Interviewer: The target is a ubiquitin-like domain-containing protein from Paramecium.
Target sequence: MIIYGAFDKKFSNNRINMKPFQVDISPNSTIEELKILITLQFTNLSLEEFDILNSQGIRQREISSVQGLYQERQDVIQIFVANSSNLNAACCNLI
Starting antibody, with VH and VL each numbered sequentially along the chain shown: VH: EVQLVESGGGLVQPGGSLRLSCAASGYIDKNDVMNWVRQAPGKGLEWMGWIGIGNGNTIYADSVKGRFTFSLDTSKSTAYLQMNSLRAEDTAVYYCARGHILRGIEYWGQGTLVTVSS VL: DIQMTQSPSSLSASVGDRVTITCKASQNVRYYLAWYQQKPGKAPKALIYSASSLQSGVPYRFSGSGSGTDFTLTISSLQPEDFATYYCQQYRTTRYTFGQGTKVEIK

Computed backbone of the complex, before any changes:
């Protein structure tokens, strides 16, 4: 499945060129695996620096399937890369 | 099916340069990385970094950053390791090693010996 | 960087013995852990990826277990061709790291 990515408007990291990108990934892959493939394209970006948002701006949990990014009303699968908030305690407790 | 063959090793003086080649055959996945790994005589494996097969992006270990450069020639299915400002502690067998970024290294070359000595 | 520490550094064993090698990561690497076998004068050979998945052609006497920070390679019945050095390696981060190796010698 092809996923289209962009950096969230508020994202900042002066060590990378924050251009739009694509990732080809298995539908059975996890969000963490998607993040690892993103670090292959942006090697100055570490896993703990960013979160994945769906097309509606909702943060995706690392253990979730990338199939959950699909939404029937959309022609493309879009994600956004956002600065990690060092995730609030509720997020970490839900794992 | 996938085979990796290193070449270009030999004897070189301190301060010298050498270029290693890693010729690949078989299927290539764009999400593979080609690692360079070295092993000093009687020592363990030391990761030196990788180059992304599909995009040419690189990560270097701190021990070699600034002195060594990875590159690809996709028309020849060959990865290169350019080594500059060589030191005695760079004496090792040098391996190229390839695998998908999500599954780790699957294929290793046979290695090529680099000896840095006066 | 994530440091990988193997135990023991070496061991002596007899053919038929059950051999266990451990690998500890300084940080959580989840399942992004591989094991390699290296015989003297030879290149390393991939044995296990994703902590517990056998590479193609690897005998079933090899098994891997663990997740997070603590990992184990087990050889259920040691064979003459298994006397080698074994390395663990994490690939969760873009900066890969190897363990220092465990040498398995004939008693």
């Amino acid at each position: 499945m092809i996923i289209y990515g962009a950096f969230d408007k508020k994202f900042s990291n002066n060590r990378i060129n924050m251009k739009p990108f694509q990732v080809d990934i298995s539908p059975n892959s996890t969000i963490e695996e998607l993040k690892i493939l993103i670090t292959l394209q942006f090697t100055n970006l570490s896993l703990e620096e960013f979160d994945i948002l769906n097309s509606q701006g909702i943060r995706q949990r690392e253990i979730s399937s990338v199939q959950g990014l699909y939404q029937e009303r959309q022609d493309v699968i879009q994600i956004f890369v956002a600065n990690s908030s060092n995730l609030n305690a509720a997020c970490c407790n839900l794992i | 099916e996938v085979q990796l063959v290193e070449s270009g090793g030999g004897l070189v003086q301190p301060g010298g340069s050498l270029r290693l080649s890693c010729a690949a055959s078989g299927y290539i996945d764009k999400n593979d990385v080609m690692n360079w790994v070295r092993q000093a005589p009687g020592k363990g494996l030391e990761w030196m970094g990788w180059i992304g097969i599909g995009n040419g992006n690189t990560i270097y270990a701190d021990s070699v950053k600034g002195r060594f450069t990875f590159s690809l020639d996709t028309s020849k299915s060959t990865a290169y390791l350019q080594m500059n400002s060589l030191r005695a502690e760079d004496t090792a067998v040098y391996y190229c090693a390839r695998g998908h970024i999500l599954r780790g290294i699957e294929y290793w070359g046979q290695g090529t010996l680099v000896t840095v000595s006066s | 960087d994530i440091q990988m520490t193997q135990s023991p550094s070496s061991l002596s064993a007899s053919v038929g013995d059950r051999v266990t090698i451990t690998c500890k990561a300084s940080q959580n690497v989840r399942y992004y852990l591989a094991w390699y076998q290296q015989k003297p004068g030879k290149a390393p050979k991939a044995l296990i990826y994703s902590a517990s998945s056998l590479q193609s052609g690897v005998p079933y006497r090899f098994s891997g277990s663990g997740s997070g920070t603590d990992f184990t390679l087990t050889i259920s019945s040691l064979q003459p061709e298994d006397f080698a050095t074994y390395y663990c390696q994490q690939y969760r981060t873009t900066r890969y790291t190897f363990g220092q190796g465990t040498k398995v010698e004939i008693k």
Structures and outcomes alike are computed, not measured: each effect is read by comparing the interface scores that a structure prediction model gives.

Interviewer: The first mutant combines VH Gly52→Pro with VH Leu102→Phe. Gly52 only grazes target Leu40, while Leu102 sits against target Glu33, Ile36 and Leu37. Does the pair improve the affinity of this binder?

Designer: No, predicted affinity drops sharply, so the starting antibody remains the reference. The model settles on no reliable placement, leaving no new contacts to read. Proline is bulkier than glycine, so crowding at 52 is a plausible cause, but the pairing hides each substitution's share.

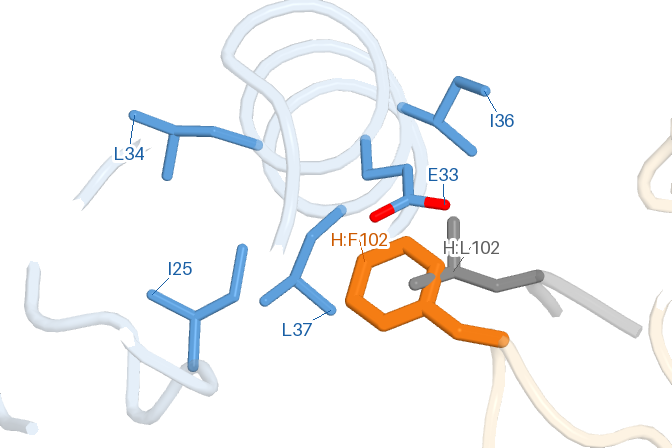
VH Leu102→Phe, old side chain gray and new one orange, near target residues Glu33, Ile36 and Leu37 in blue. Each close-up shows one of several predicted models, with close polar atoms joined by dashes; the text goes by what most predictions agree on, which may be fewer bonds.

Interviewer: Next, VH Asn31→Trp with VL Arg92→Lys. Asn31 rests on target Leu37, and Arg92 forms a salt bridge with target Glu32. Better, worse or tie?

Designer: Worse, and by a wide margin in the prediction; the reference stands. Again the binding arrangement is too uncertain to interpret. Lys92 keeps the positive charge, whereas Trp31 gives up a small polar amide, which may matter more. That is only an inference, since the two changed together.

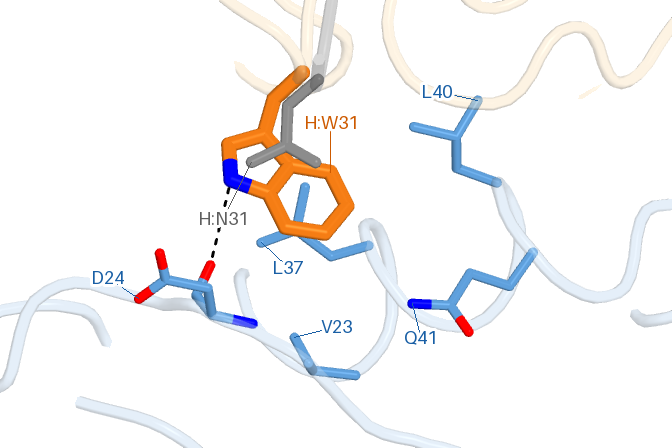
VH Asn31→Trp, with target residues Asp24, Leu37 and Leu40 nearby.

Interviewer: Now VH Asn31→Leu with VH His100→Arg. Asn31 has the same contact with target Leu37, which His100 touches only lightly. Would you expect this to destabilise the complex?

Designer: Yes, the complex is likely strongly destabilised, and the reference is unchanged. No trustworthy pose emerges. Leu31, like Trp31, lacks the amide, so lost polarity could contribute, though Arg100 may share the blame.

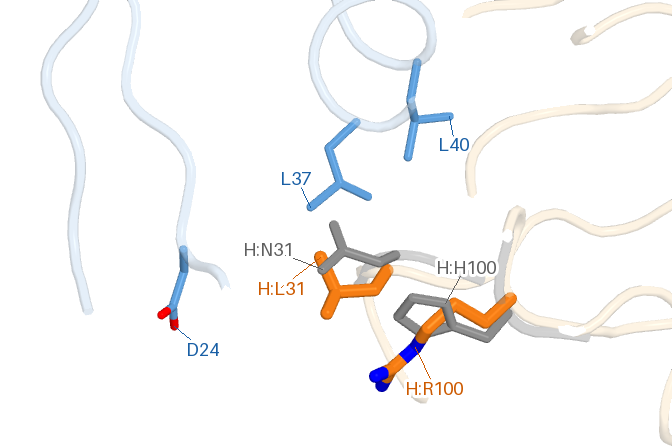
VH Asn31→Leu and VH His100→Arg, laid onto the earlier design's pose, near target residues Asp24, Leu37 and Leu40.

Interviewer: Take VH Ile59→Val with VL Tyr31→Trp. Ile59 lies against target Thr43, and Tyr31 hydrogen-bonds to target Glu33. Is binding left intact?

Designer: No, binding is predicted to be impaired, plainly though not drastically. The reference holds. Val59 still meets Thr43, but Trp31 loses the hydrogen bond and only brushes target Glu32. VL Arg92 gains a salt bridge with target Glu48, which evidently doesn't compensate. The lost hydrogen bond is the likelier reason.

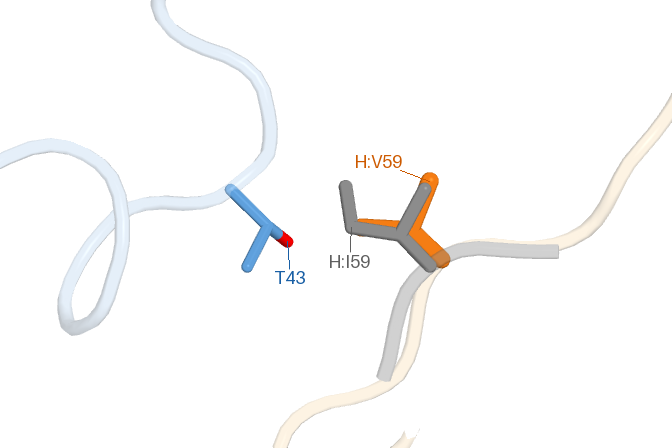
VH Ile59→Val beside target Thr43.

Interviewer: The next mutant has VH Asn57→Glu and VH Ile101→Val. Asn57 hydrogen-bonds to the backbone of target Leu40 and Gln41; Ile101 sits on target Ile36 and Leu40. Does affinity improve?

Designer: No, a large drop is predicted, and the reference stays put. The model offers no dependable interface for this mutant. Glu57 replaces a neutral amide with a negative charge, which may not suit those backbone hydrogen bonds; Val101 is also smaller, so the cause remains shared.

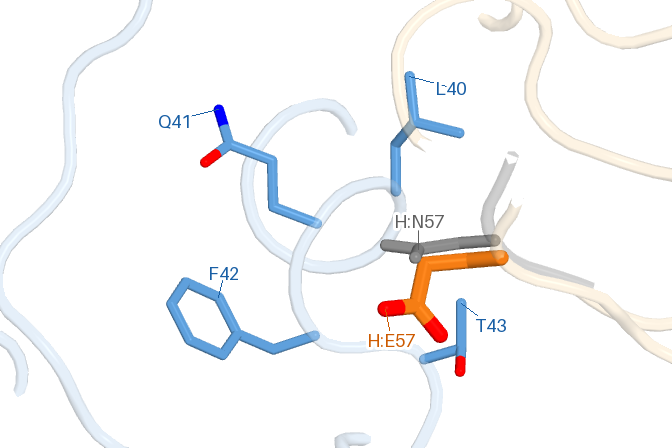
VH Asn57→Glu near target residues Leu40, Gln41 and Thr43.

Interviewer: A single substitution now: VL Thr94→Gln. Thr94 makes only slight contact with target Thr39. Better, worse or tie?

Designer: Better, by a plain predicted margin, so this mutant becomes the reference. Gln94 hydrogen-bonds to the backbone of target Thr39 and Thr43 and lies against both residues. VH Asn31 also gains a hydrogen bond to the backbone of target Asp24. The longer, polar side chain probably explains the new reach.

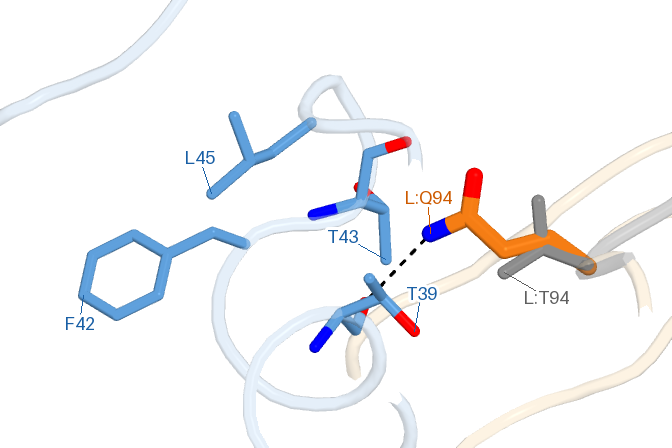
VL Thr94→Gln beside target residues Thr39 and Thr43.

Interviewer: On that reference, VH Asn31→Met comes with VL Arg92→Asp. Asn31 now bonds to the Asp24 backbone as well as touching target Leu37, and Arg92 keeps its salt bridge with target Glu32. Is the complex destabilised?

Designer: Yes, very probably, and by a large predicted margin. The Gln94 mutant remains the reference. No firm pose is available. Asp92 would place negative charge near the acidic Glu32, a likely source of repulsion, but Met31 also removes the amide, so neither can be blamed alone.

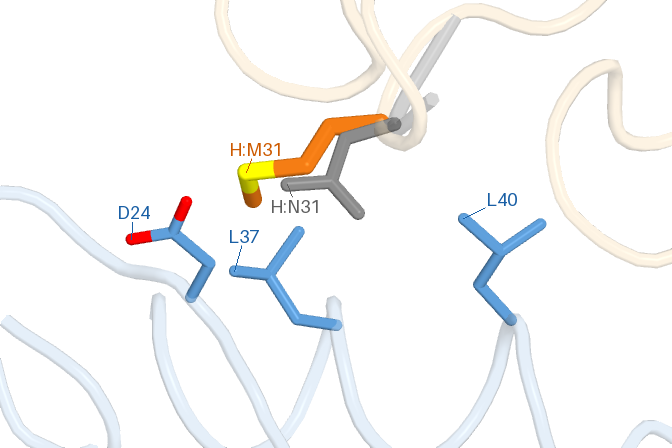
VH Asn31→Met, laid onto the earlier design's pose, near target residues Asp24, Leu37 and Leu40.

Interviewer: What about VH Asn55→Ser with VL Tyr32→Asn? Asn55 hydrogen-bonds to the backbone of target Leu40. Tyr32 hydrogen-bonds to target Glu32 and covers Glu32, Glu33 and Ile36. Does binding survive intact?

Designer: No, it is predicted to be plainly weaker, and the reference is retained. Ser55 merely skims Leu40, and Asn32 holds no lasting target contact. Gln94 loses its bond to the Thr43 backbone, although VH Ile101 picks up target Leu37. Both new side chains are smaller, which fits the lost contacts.

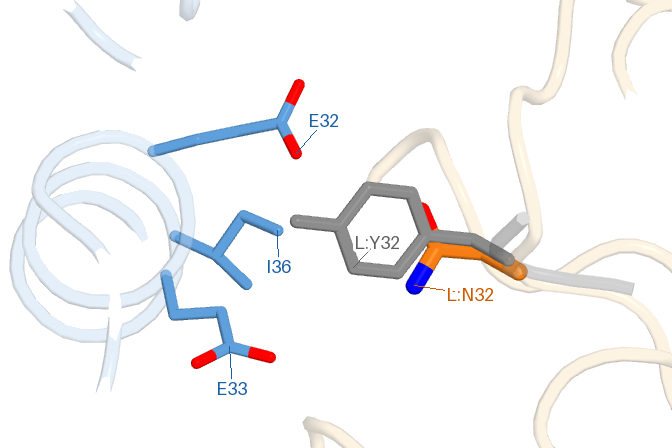
VL Tyr32→Asn near target residues Glu32, Glu33 and Ile36.

Interviewer: Then VH Lys30→Glu with VH Ile59→Ala. In the reference, Lys30 has only passing contact with target Asp24 and Leu40, while Ile59 rests on target Thr43. Does affinity improve?

Designer: No, it is predicted to fall clearly; the reference carries on. Glu30 sits near Asp24 with the same negative charge, Ala59 loses Thr43, and VL Tyr32 no longer covers target Glu32. Charge repulsion and a shortened side chain are both reasonable explanations, not separable here.

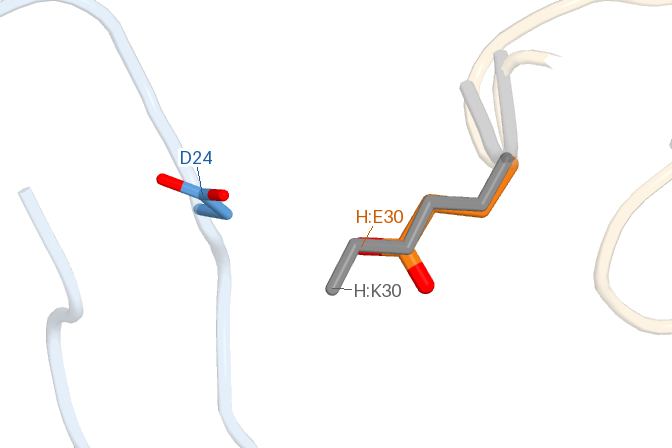
VH Lys30→Glu close to target Asp24.

Interviewer: Next is VH Ile101→Met with VL Ser53→Thr. Ile101 sits on target Ile36 and Leu40; Ser53 has no steady target contact. Better, worse or tie?

Designer: Better, plainly so in the prediction, and this mutant takes over as the reference. Met101 keeps both contacts and adds target Leu37, while Thr53 still touches nothing consistently. Methionine's longer nonpolar side chain may help, but the pair was never split.

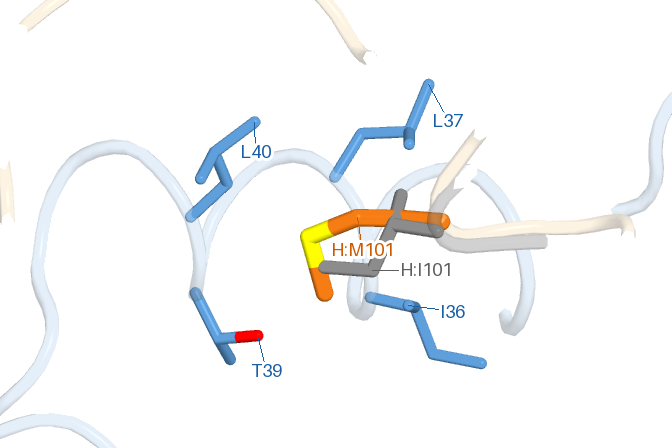
VH Ile101→Met among target residues Ile36, Leu37 and Leu40.

Interviewer: VH Gly52→Trp is tried alone. Gly52 still has only slight contact with target Leu40. Would you expect it to destabilise the complex?

Designer: Yes, strong destabilisation is predicted, and the reference does not move. The mutant has no well-defined pose. With nothing else changed, the substitution itself is responsible in the model, and tryptophan's bulk is the likely problem.

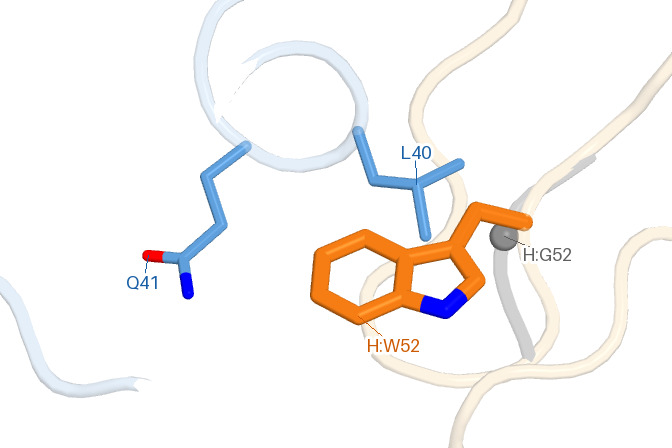
VH Gly52→Trp near target residues Leu40 and Gln41.

Interviewer: Consider VH Met101→Trp with VL Gln94→Leu. Met101 touches target Ile36, Leu37 and Leu40; Gln94 bonds to the backbone of target Thr39 and Thr43 and rests on both. Is binding left intact?

Designer: No, it is predicted to be severely impaired, so the reference remains. The new contacts can't be read with any confidence. Leu94 lacks the amide behind those hydrogen bonds, a plausible loss, but Trp101's bulk may matter too.

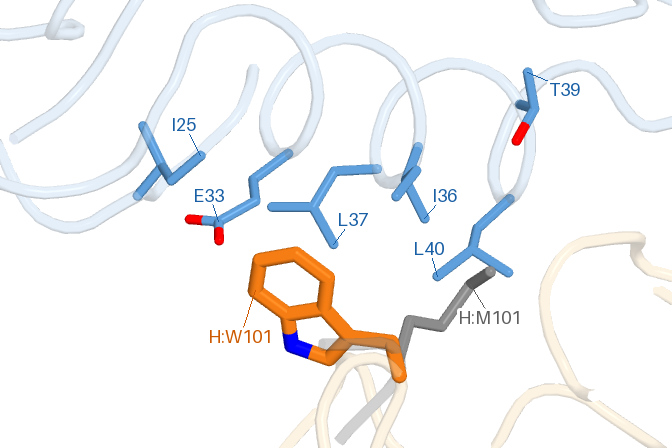
VH Met101→Trp near target residues Ile36, Leu37 and Leu40, in the first test of this pair.

Interviewer: VH Gly52→His now joins VH Leu102→Ile. Gly52 grazes target Leu40, and Leu102 lies on target Glu33, Ile36 and Leu37. Does this improve affinity?

Designer: No, predicted affinity falls steeply. The reference is kept. The interface can't be placed reliably. Histidine, like proline and tryptophan, is larger than glycine, so crowding at 52 again seems likely; what Ile102 adds is unclear.

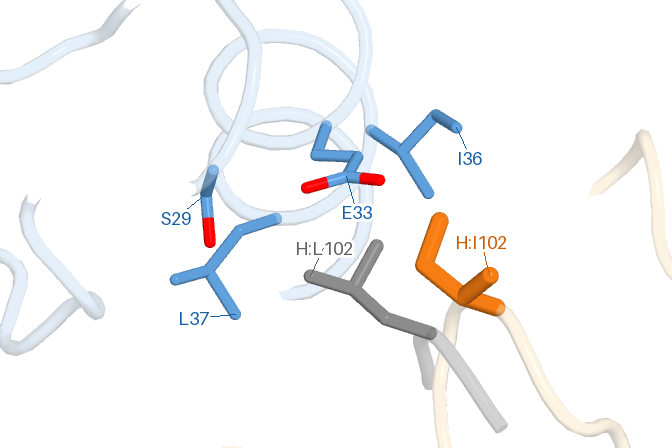
VH Leu102→Ile near target residues Glu33, Ile36 and Leu37.

Interviewer: Now VH Gly54→Ser with VL Tyr96→Trp. Neither original residue has a steady target contact. Better, worse or tie?

Designer: Better, with a plain predicted gain, and this mutant is the new reference. Yet Ser54 and Trp96 don't settle against the target either. The contacts don't explain the result, and the credit can't be divided.

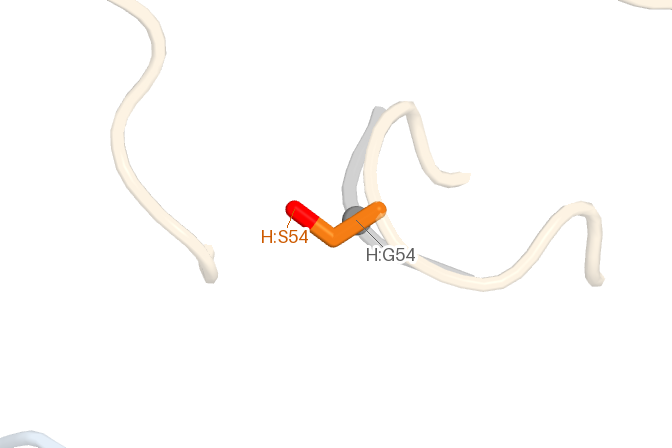
VH Gly54→Ser, with no target residue close enough to be drawn.

Interviewer: VH Gly99→Asn is paired with VL Gln94→Lys. Gly99 makes no steady contact; Gln94 has its bonds to the Thr39 and Thr43 backbone and its contact with both target residues. Is the complex destabilised?

Designer: Yes, it is likely destabilised, to a plain degree, so the reference stays. Asn99 still has no steady contact. Lys94 keeps only the bond to the Thr43 backbone, and the lost contacts are a likely reason, though Asn99 is not cleared.

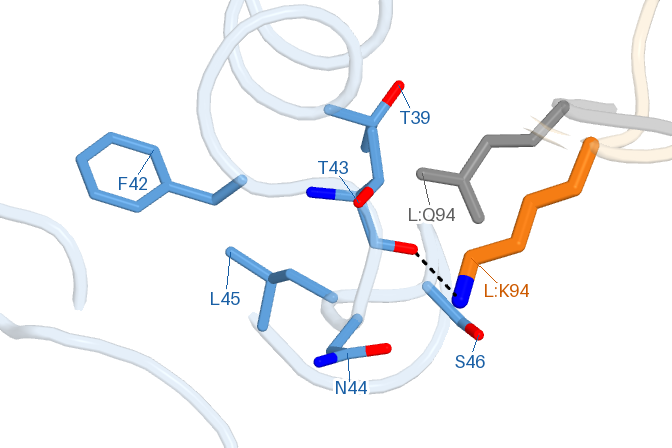
VL Gln94→Lys near target residues Thr39 and Thr43.

Interviewer: VH Met101→Trp with VL Gln94→Leu returns, this time on the newer reference. The old residues' contacts are the same as before. Does binding stay intact here?

Designer: No, a severe loss is predicted again, and the reference is unchanged. There is still no clear pose. The repeat suggests that the newer background doesn't rescue the pair, but it separates neither substitution.

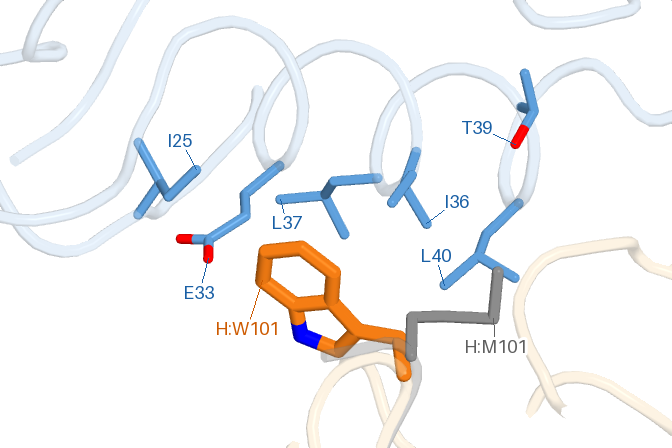
VH Met101→Trp near target residues Ile36, Leu37 and Leu40, in the repeat test.

Interviewer: Finally, VH Asn57→His with VL Tyr32→Phe. Asn57 bonds to the backbone of target Leu40 and Gln41 and touches Thr43. Tyr32 bonds to target Glu32 and covers Glu32, Glu33 and Ile36. Is affinity improved?

Designer: No, it is predicted to drop plainly, and the reference holds. His57 keeps the hydrogen bonds and adds contact with Gln41. Phe32 keeps its coverage but loses the bond to Glu32. That missing hydroxyl is the likelier cause, though His57 changed too.

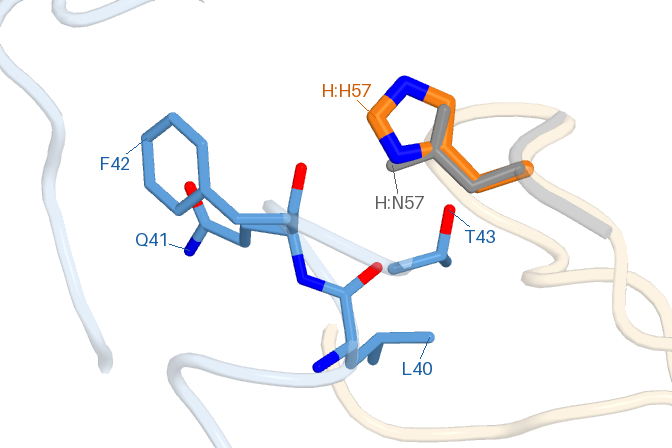
VH Asn57→His near target residues Leu40, Gln41 and Thr43.

Interviewer: Which design finishes best, and what does it carry?

Designer: The mutant with VH Gly54→Ser and VL Tyr96→Trp, which also carries VL Thr94→Gln, VH Ile101→Met and VL Ser53→Thr. It is predicted to be far better than the starting antibody, though whether it really binds is unknown.
Final design: VH: EVQLVESGGGLVQPGGSLRLSCAASGYIDKNDVMNWVRQAPGKGLEWMGWIGISNGNTIYADSVKGRFTFSLDTSKSTAYLQMNSLRAEDTAVYYCARGHMLRGIEYWGQGTLVTVSS VL: DIQMTQSPSSLSASVGDRVTITCKASQNVRYYLAWYQQKPGKAPKALIYSASTLQSGVPYRFSGSGSGTDFTLTISSLQPEDFATYYCQQYRTQRWTFGQGTKVEIK

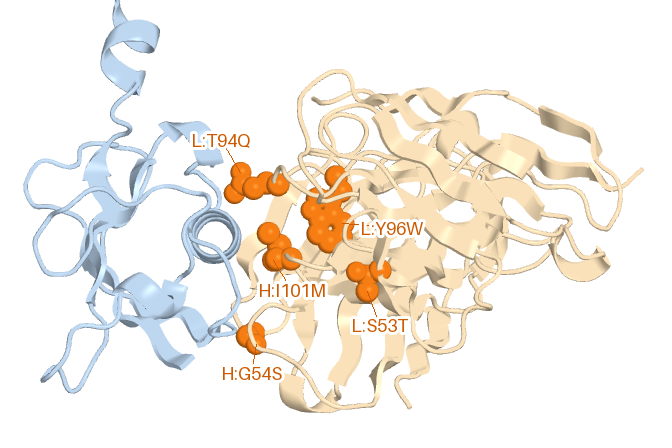
The whole final complex, target pale blue and binder pale orange, with the changed side chains as orange spheres.

Interviewer: So what does this target want from a binder?

Designer: The predictions favor a greasy VH centre with polar and charged contacts around it. Met101 and Leu102 cover target Ile36, Leu37 and Leu40, with Leu102 also reaching Glu33. Medium-sized nonpolar side chains suit this patch; Val or Trp at 101, and Phe or Ile at 102, appear only in failing pairs. VH Trp50 adds an aromatic surface against Leu40 and Thr43, but is never varied.

Around that centre, amides do well. VL Gln94 has the clearest support, because it improves the prediction alone; Lys and Leu there do worse, each with a partner. VH Asn31, Asn55 and Asn57 reach the target's backbone, and every replacement tried comes in a losing pair. On VL, Tyr31 and Tyr32 supply hydrogen bonds to Glu33 and Glu32, while Arg30 and Arg92 answer Glu32 with positive charge.

As for what to avoid, the firmest warning is bulk at VH Gly52: Trp fails alone, and Pro and His fail in pairs. Negative charge facing Asp24 or Glu32 also looks unwise, though those tests were paired too. The gain involving Ser54 and Trp96 is worth keeping, but it offers no contact rule to copy.